Designing an antibody Fv against a Mycobacterium kansasii monooxygenase family protein

The surface this antibody covers is mostly helical: a patch of phenylalanines and alanines, a neighbouring stretch rich in charged and polar side chains, and some adjoining loop. It belongs to an antibiotic biosynthesis monooxygenase family protein from Mycobacterium kansasii.

Target: MATLHIEHQISDIDTWLQAFSTFAPARKQAGVSETHVWQPDDDPHYVVIHLRFPTASAVSDFRTFLREHVWSTPEASPALVGTPTALVLNEVGHDSTT

Starting Fv: VH: QVQLVQSGAEVKKPGSSVKVSCKASGGIVVNLTISWVRQAPGQGLEWMGWIVLKYQVINYAQKFQGRVIITADESSNTAYMELNSLKSEDTAVYYCAKESREIINPEDYRYTHWLDIWGQGTMVTVSS VL: DIVLTQTPLSLPVSLGDQASISCRSSQSPLQSNGNNFPHWYLQKPGQSPKLLIYKTSTRQSGVPDRFSGSGSGTDFTLKISRVEAEDLGVYFCSQVSNSRRYTFGAGTKLELK

Backbone model:
């Protein structure tokens, strides 16, 4: 299990959510099992996204897809402001408190 | 070296459909993206759409929206183009072509895109 | 959508001539988000198109150095310094829009006088 961490500024959350929903089939095809989208509580023009994948290679391939086809295409990413941070994360620790 | 091999020529009646295949072989291509381009006899090139095979992400030319269906089978590295409600003016050679791309500016992920490898073409003739 | 205007549409030449083909884009560099790079294809008689030059001036592998591309803004040029028989055919310029849709020019037929 590996995670893609993405964060960036946005111009408008409703526009961003609509564009994000367009790629739900692509996330399913990539094997994404969990999708979490947050905003900082004091910044409505910023998003933080976590996508959970079965393998680190699936994460890396999907990040390349986002760079080449989505973030590079203004019509596919209409609310994107600036340049996304995109980190491939591997779990190095786990602690269940329940 | 990647190669694209297309299905054979077809003769169709008006009002029917055609489905052309394009199989990629001879290499590993990350996020393989196939465009379909047609050329009527004595005419220029007309882009129809592309598909990113792995993710089934598709972009259609406005002219063909609603008449063309582009699909893919990633497991066989094969893209398909289906054109419905055929008319005589749809008589053309249909090409598939592989997209290549290069980063222009890594600071903001700007890319340029072109079609580096083309299939042999599939002649589709629409006649009554 | 982008409109690419190629001139001339027909270019009769003798072997050994220099040839020049123009491509003008309706998309301004400011509106293109930096993606205002033309690409050039050659279609020889009875063949599929083949990539000749990409990113304005970069020759594809195997393309002779008698081919050169240049230009900026909305005006681009393909030059052949000495036309050979294998250069005959139709030349297309192409661009990709901000919506990642391809456009081709109408083509320039390079043919013998």
């Amino acid at each position: 299990m590996a995670t893609l961490h993405i964060e960036h500024q946005i111009s408008d959350i409703d526009t961003w959510l609509q564009a994000f929903s367009t790629f739900a089939p692509a996330r399913k095809q990539a094997g994404v099992s969990e999708t979490h989208v947050w905003q900082p509580d004091d910044d409505p023009h910023y998003v933080v996204i976590h996508l959970r994948f079965p393998t680190a290679s699936a994460v890396s391939d999907f990040r390349t897809f986002l760079r080449e086809h989505v973030w590079s295409t203004p019509e596919a990413s209409p609310a994107l402001v600036g340049t996304p941070t995109a980190l491939v994360l591997n779990e190095v620790g786990h602690d269940s408190t329940t | 070296q990647v190669q694209l091999v297309q299905s054979g020529a077809e003769v169709k009646k008006p009002g029917s459909s055609v489905k052309v295949s394009c199989k990629a072989s001879g290499g590993i291509v990350v996020n393989l993206t196939i465009s379909w381009v047609r050329q009527a006899p004595g005419q220029g090139l007309e882009w129809m759409g592309w598909i990113v095979l792995k993710y089934q992400v598709i972009n259609y030319a406005q002219k063909f929206q609603g008449r063309v269906i582009i699909t893919a089978d990633e497991s066989s590295n094969t893209a398909y183009m289906e054109l419905n409600s055929l008319k005589s003016e749809d008589t053309a050679v249909y090409y598939c072509a592989k997209e290549s791309r290069e980063i222009i500016n890594p600071e903001d992920y700007r890319y340029t895109h072109w079609l580096d490898i083309w299939g042999q073409g599939t002649m589709v003739t629409v006649s009554s | 959508d982008i409109v690419l205007t190629q001139t001339p549409l027909s270019l009769p030449v003798s072997l050994g001539d220099q040839a020049s083909i123009s491509c003008r884009s309706s998309q301004s560099p400011l509106q293109s988000n930096g993606n205002n790079f033309p690409h050039w294809y050659l279609q020889k008689p009875g063949q599929s198109p083949k990539l000749l030059i990409y990113k304005t001036s970069t020759r594809q592998s195997g393309v002779p150095d008698r081919f050169s591309g240049s230009g900026s803004g909305t005006d681009f040029t393909l030059k052949i310094s000495r036309v050979e028989a294998e250069d005959l055919g139709v030349y297309f310029c192409s661009q990709v829009s901000n919506s990642r849709r391809y456009t081709f020019g109408a083509g320039t037929k390079l043919e013998l006088k």

Every structure and outcome here comes from computation, and nothing has been measured. Numbering is sequential along each chain. Antibody residues are marked heavy-chain or light-chain, and all others are the target's. Each variant is compared with the template, the best design so far.

Heavy-chain Y55G/Y109Q/Y111F with light-chain S99I ranks far worse. In the template, heavy-chain Tyr55 in CDR-H2 covers Ala26, Ala30, Phe62 and Phe65, while heavy-chain Tyr109 and Tyr111 in CDR-H3 both lie against Arg67. Removing two of those rings is a plausible cause, but the variant cannot be placed reliably on the target.

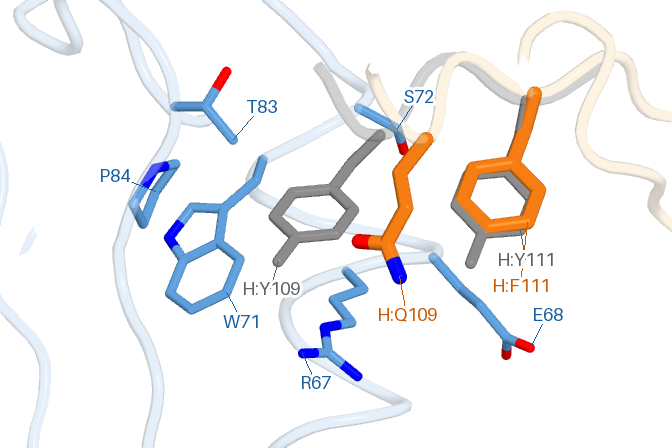
Heavy-chain Y109Q/Y111F laid onto the template's pose near Arg67, Glu68 and Trp71, with old side chains gray, new ones orange and target residues blue. These views use one predicted model apiece and draw its polar contacts as dashes; only those that persist from model to model count as bonds in the text.

Heavy-chain N31L/Y109F/Y111R with light-chain R100V also ranks far worse. The changes remove the groups that hydrogen-bond heavy-chain Tyr109 to Arg67 and light-chain Arg100 to His69, and swap a ring beside Arg67 for a positive charge. The binding mode is too uncertain to assign blame.

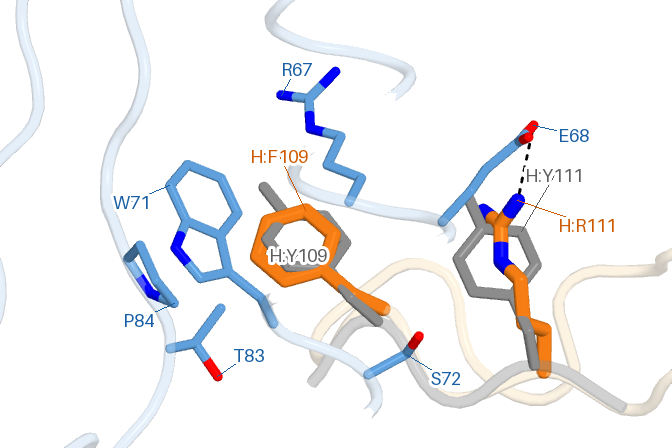
Heavy-chain Y109F/Y111R near Arg67, Glu68 and Trp71.

Light-chain N33Y ranks about the same. Either side chain at this CDR-L1 position rests on Pro74. Heavy-chain Arg110 gains a hydrogen bond to the Trp71 backbone, to no evident benefit.

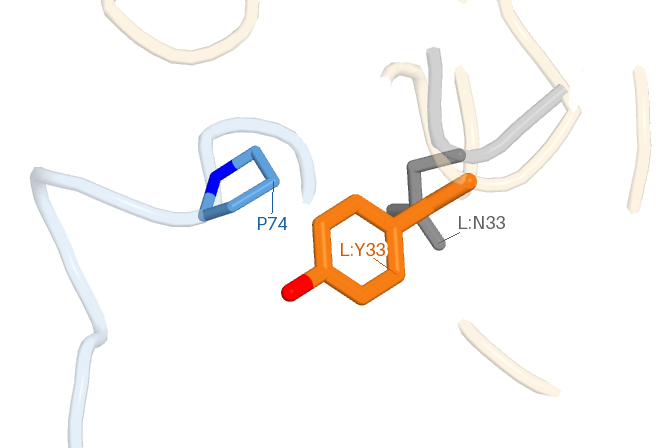
Light-chain N33Y beside Pro74.

Heavy-chain V30I/P106E/D108G with light-chain P38V leaves the ranking essentially unchanged. All four positions start with little or no target contact. Heavy-chain Gly108 takes over the backbone hydrogen bond to Thr83 from heavy-chain Glu107, while heavy-chain Tyr109 loses its bond to Arg67.

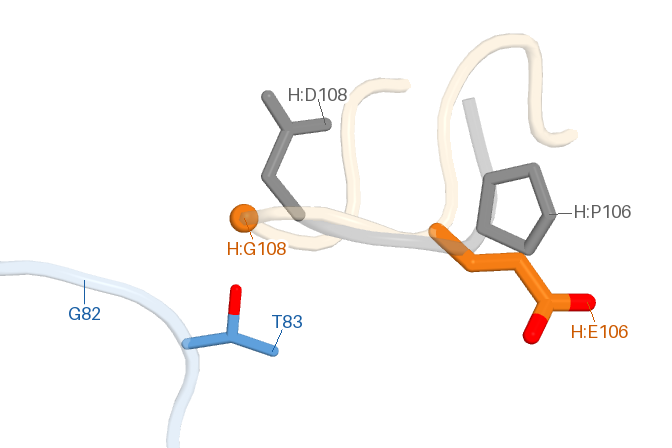
Heavy-chain D108G/P106E near Gly82 and Thr83.

Heavy-chain K54R/Y55S with light-chain R100Y ranks far worse, and its placement is uncertain. Arginine could in principle keep the salt bridge from heavy-chain Lys54 to Asp61, but serine cannot span the hydrophobic patch as tyrosine does. I suspect that loss, though it is not isolated.

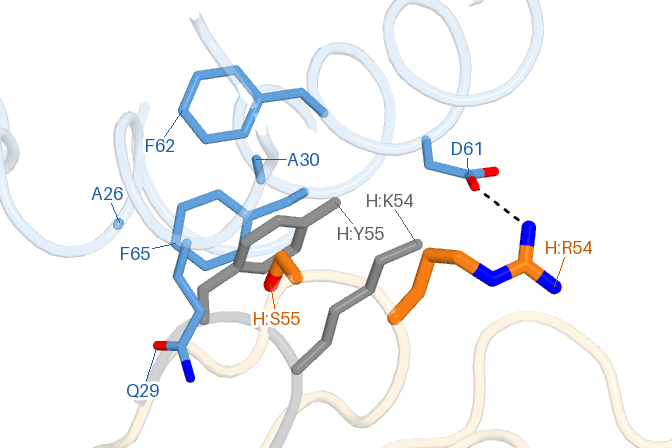
Heavy-chain Y55S/K54R near Ala26, Asp61, Phe62 and Phe65.

Heavy-chain H113R is predicted to strengthen binding and becomes the template. Histidine at this CDR-H3 position hydrogen-bonds to the Glu68 backbone; arginine keeps that bond and also reaches Ser72. Its length and multiple donors probably suit this polar site. Heavy-chain Asn31 and light-chain Ser99 gain bonds to Glu68 and Glu75 respectively, though heavy-chain Tyr55 loses one to the Phe62 backbone.

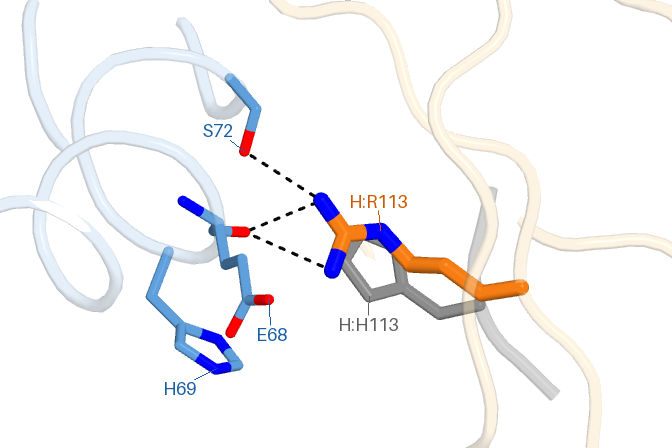
Heavy-chain H113R with Glu68, His69 and Ser72.

Heavy-chain V57A/P106R/E107T/Y109K ranks worse. Heavy-chain Tyr109 had bonded to Arg67 and nestled against Trp71, Thr83 and Pro84, whereas lysine only grazes Ser72 and Thr83. Alanine at heavy-chain 57 keeps Phe65 but no longer reaches Phe23. Either loss of packing could matter.

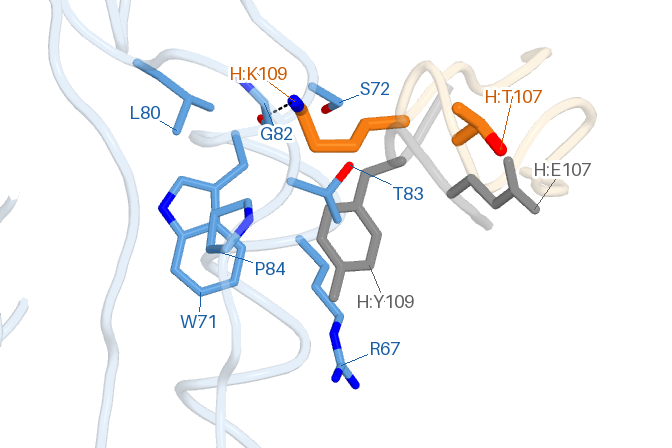
Heavy-chain Y109K/E107T near Arg67, Trp71, Thr83 and Pro84.

Heavy-chain D108N makes no real difference to the ranking. Aspartate brushes Thr83, and asparagine brushes Thr83 and Trp71, so the charge at this marginal position seems unimportant.

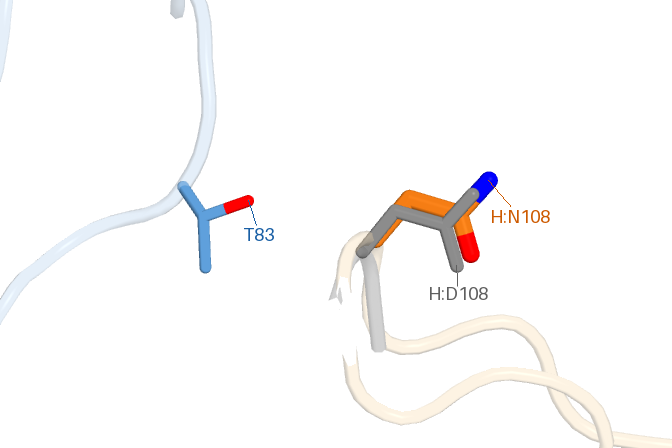
Heavy-chain D108N beside Thr83.

Heavy-chain R101Y is predicted to weaken binding greatly. This CDR-H3 arginine forms a salt bridge with Glu68. Tyrosine still touches and hydrogen-bonds to that glutamate, so the missing charge is the likely problem. Heavy-chain Tyr109 also loses its bond to Arg67, and heavy-chain Tyr111 its contact there.

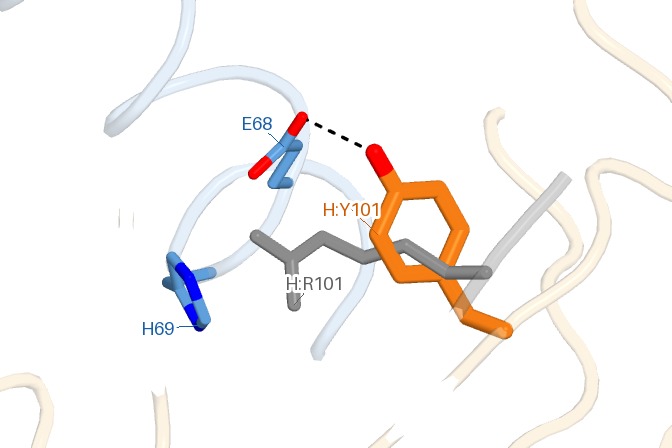
Heavy-chain R101Y with Glu68 and His69.

Heavy-chain N31L ranks level with the template. In CDR-H1, leucine gives up asparagine's hydrogen bond to Glu68, keeps Phe65 and adds Thr64, while heavy-chain Tyr55 regains its bond to the Phe62 backbone. It looks like an even trade.

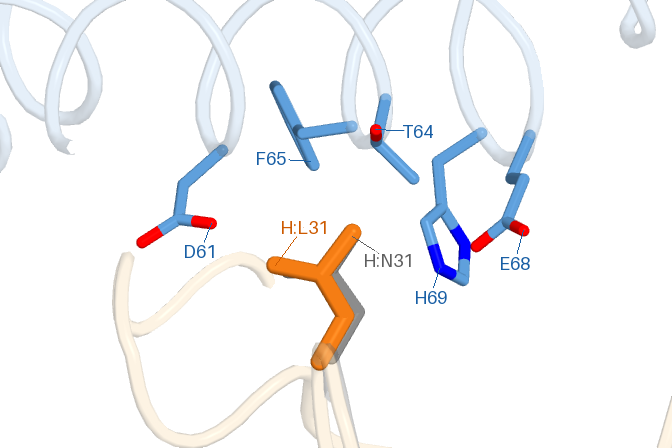
Heavy-chain N31L near Thr64, Phe65 and Glu68.

Heavy-chain Y55M/E107N/Y111R ranks far worse. Methionine at heavy-chain 55 retains Ala30, Phe62 and Phe65 but misses Ala26 and Gln29. Arginine at heavy-chain 111 bonds to the Arg67 backbone, yet no longer lies along Arg67 and Ser72. The backbone bond from heavy-chain 107 to Thr83 survives, which points suspicion at the two lost rings.

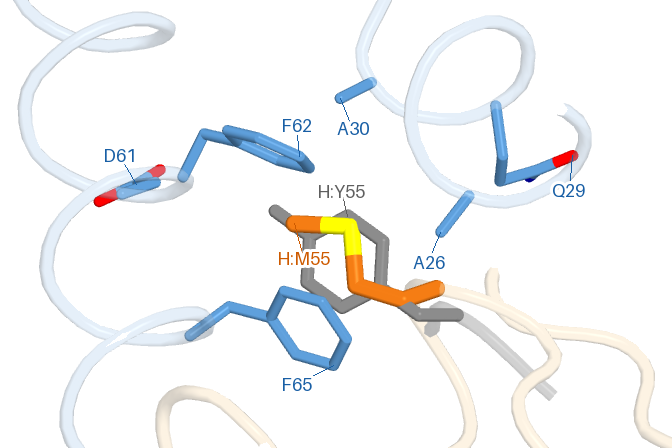
Heavy-chain Y55M near Ala26, Gln29, Ala30, Phe62 and Phe65.

Heavy-chain N31S/K54W/Y55R with light-chain R101F likewise ranks far worse. It removes the salt bridges from heavy-chain Lys54 to Asp61 and from light-chain Arg101 to Glu75, and introduces a charge where tyrosine covered the hydrophobic patch. No dependable structure emerges to separate these effects.

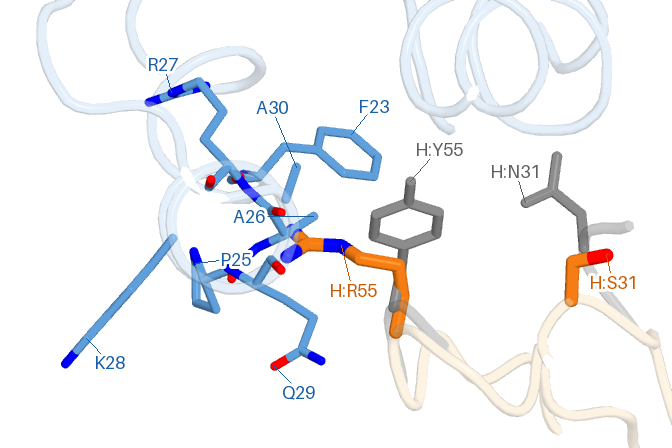
Heavy-chain Y55R/N31S laid onto the template's pose near Phe23, Ala26, Gln29 and Ala30.

Heavy-chain N31L/S100E/P106E/D108G ranks better and is carried forward. Heavy-chain Leu31 again meets Thr64 and Phe65, heavy-chain Gly108 takes over the backbone bond to Thr83, and light-chain Asn98 returns to Pro74. N31L was neutral alone, and P106E/D108G was part of a neutral variant. Only S100E is new, and it has no lasting target contact, so the contacts do not explain the gain well.

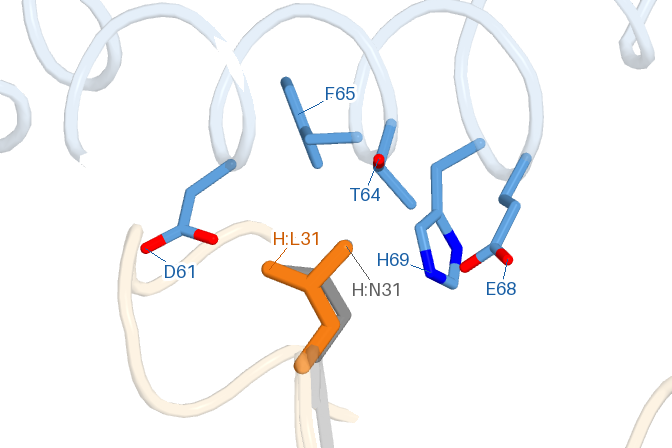
Heavy-chain N31L with Thr64, Phe65 and Glu68.

Light-chain S99A has no appreciable effect on the ranking. Alanine at this CDR-L3 position stays against Glu75 without serine's hydrogen bond, so that bond appears dispensable.

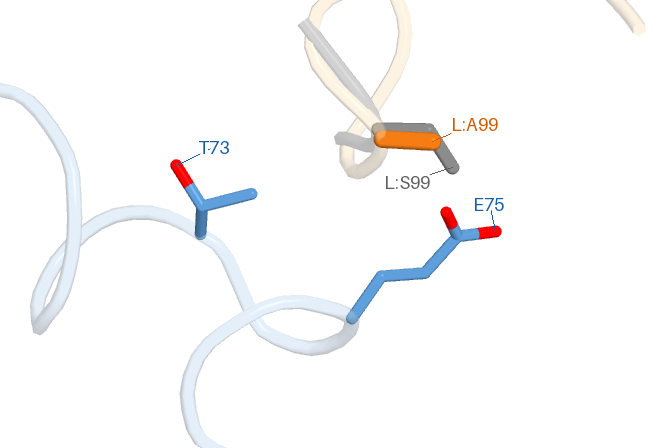
Light-chain S99A near Thr73 and Glu75.

Heavy-chain Y111R, now on its own, is predicted to weaken binding sharply. Arginine gains a salt bridge with Glu68 but gives up the ring's contact with Arg67. CDR-H2 also loosens, with heavy-chain Val52, Tyr55 and Val57 leaving Phe65, Ala26 and Phe23 respectively. The ring may help seat the whole antibody, and this change could account for much of the drop in both earlier variants containing it.

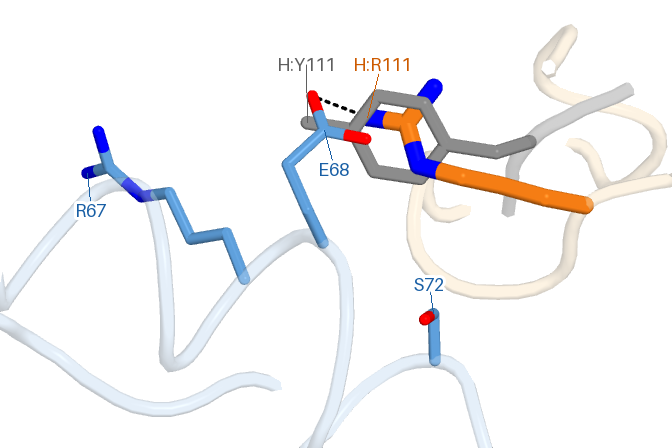
Heavy-chain Y111R with Arg67, Glu68 and Ser72.

Heavy-chain L31V/Y111Q/R113L with light-chain S99D ranks worse. Valine at heavy-chain 31 keeps its contacts and adds His69. Glutamine at heavy-chain 111 bonds to Ser72 and the Glu68 backbone but leaves Arg67, leucine at heavy-chain 113 loses hold of the target, and light-chain Asp99 sits near the like-charged Glu75. Any of these three could contribute.

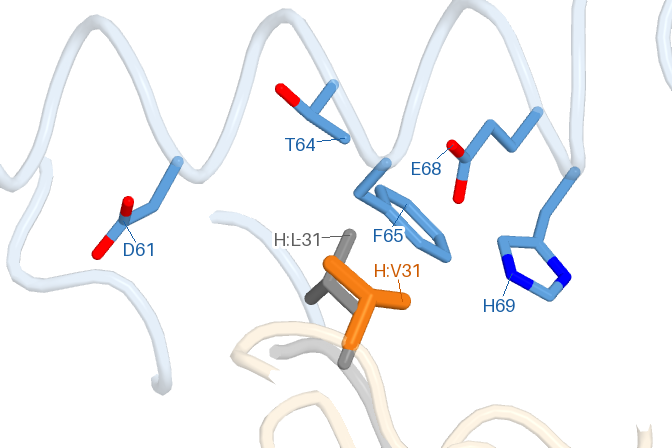
Heavy-chain L31V near Thr64, Phe65 and His69.

Heavy-chain I103L with light-chain F37Y/R100V ranks better and becomes the template. Only light-chain 100 holds a steady target contact: valine stays on Thr73 but drops arginine's bond to His69. That histidine instead bonds to heavy-chain Thr33 and meets heavy-chain Trp50, while the salt bridge from heavy-chain Lys54 to Asp61 disappears. A smaller side chain may let His69 settle against the heavy chain, though no single change can be credited.

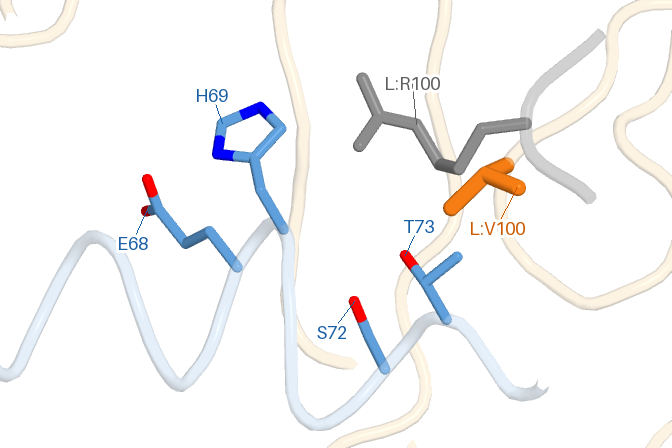
Light-chain R100V near His69 and Thr73.

Heavy-chain V30L/R101S/R113Y ranks worse. Tyrosine at heavy-chain 113 keeps the bonds to Glu68 and Ser72, and leucine at heavy-chain 30 loosens its contact with Asp61. Serine at heavy-chain 101 reduces the Glu68 salt bridge to a hydrogen bond and loses His69. Given the R101Y result, that is the likeliest cause.

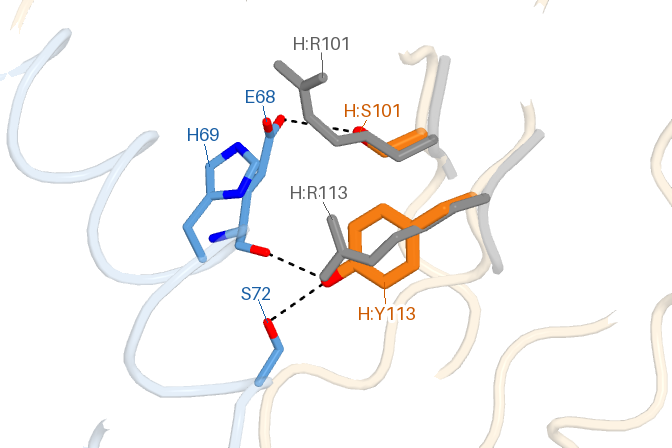
Heavy-chain R113Y/R101S with Glu68, His69 and Ser72.

The best design carries heavy-chain N31L/S100E/I103L/P106E/D108G/H113R and light-chain F37Y/R100V. It ranks far better than the start, and its interface is modelled with confidence.

Final Fv: VH: QVQLVQSGAEVKKPGSSVKVSCKASGGIVVLLTISWVRQAPGQGLEWMGWIVLKYQVINYAQKFQGRVIITADESSNTAYMELNSLKSEDTAVYYCAKEERELINEEGYRYTRWLDIWGQGTMVTVSS VL: DIVLTQTPLSLPVSLGDQASISCRSSQSPLQSNGNNYPHWYLQKPGQSPKLLIYKTSTRQSGVPDRFSGSGSGTDFTLKISRVEAEDLGVYFCSQVSNSVRYTFGAGTKLELK

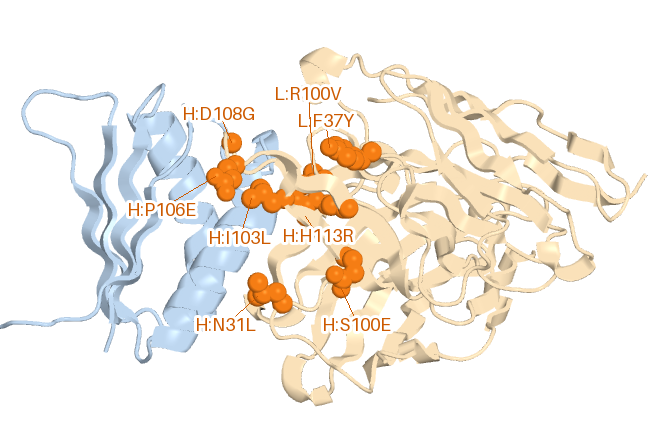
The final complex, with the target pale blue, the antibody pale orange and side chains that differ from the start as orange spheres.

The predictions favor an interface carried mainly by the heavy chain. The clearest preferences are arginine at heavy-chain 101, pairing with Glu68, and tyrosine at heavy-chain 111, lying across Arg67, Glu68 and Ser72. At heavy-chain 113 they favor a long hydrogen-bond donor such as arginine, reaching Ser72 and the Glu68 backbone. Tyrosines at heavy-chain 55, over Ala26, Ala30, Phe62 and Phe65, and at heavy-chain 109, among Arg67, Trp71 and Pro84, also look important, although neither was changed alone.

Around that core, the best design has aliphatic residues at heavy-chain 31, 52 and 57 against Phe65, valine at light-chain 100 on Thr73, and light-chain Arg101 paired with Glu75. Light-chain 33 and 99 and heavy-chain 108 tolerate some variation. The predictions argue against neutralising heavy-chain 101 or replacing the three tyrosine rings with small or charged side chains, even when that buys a new salt bridge.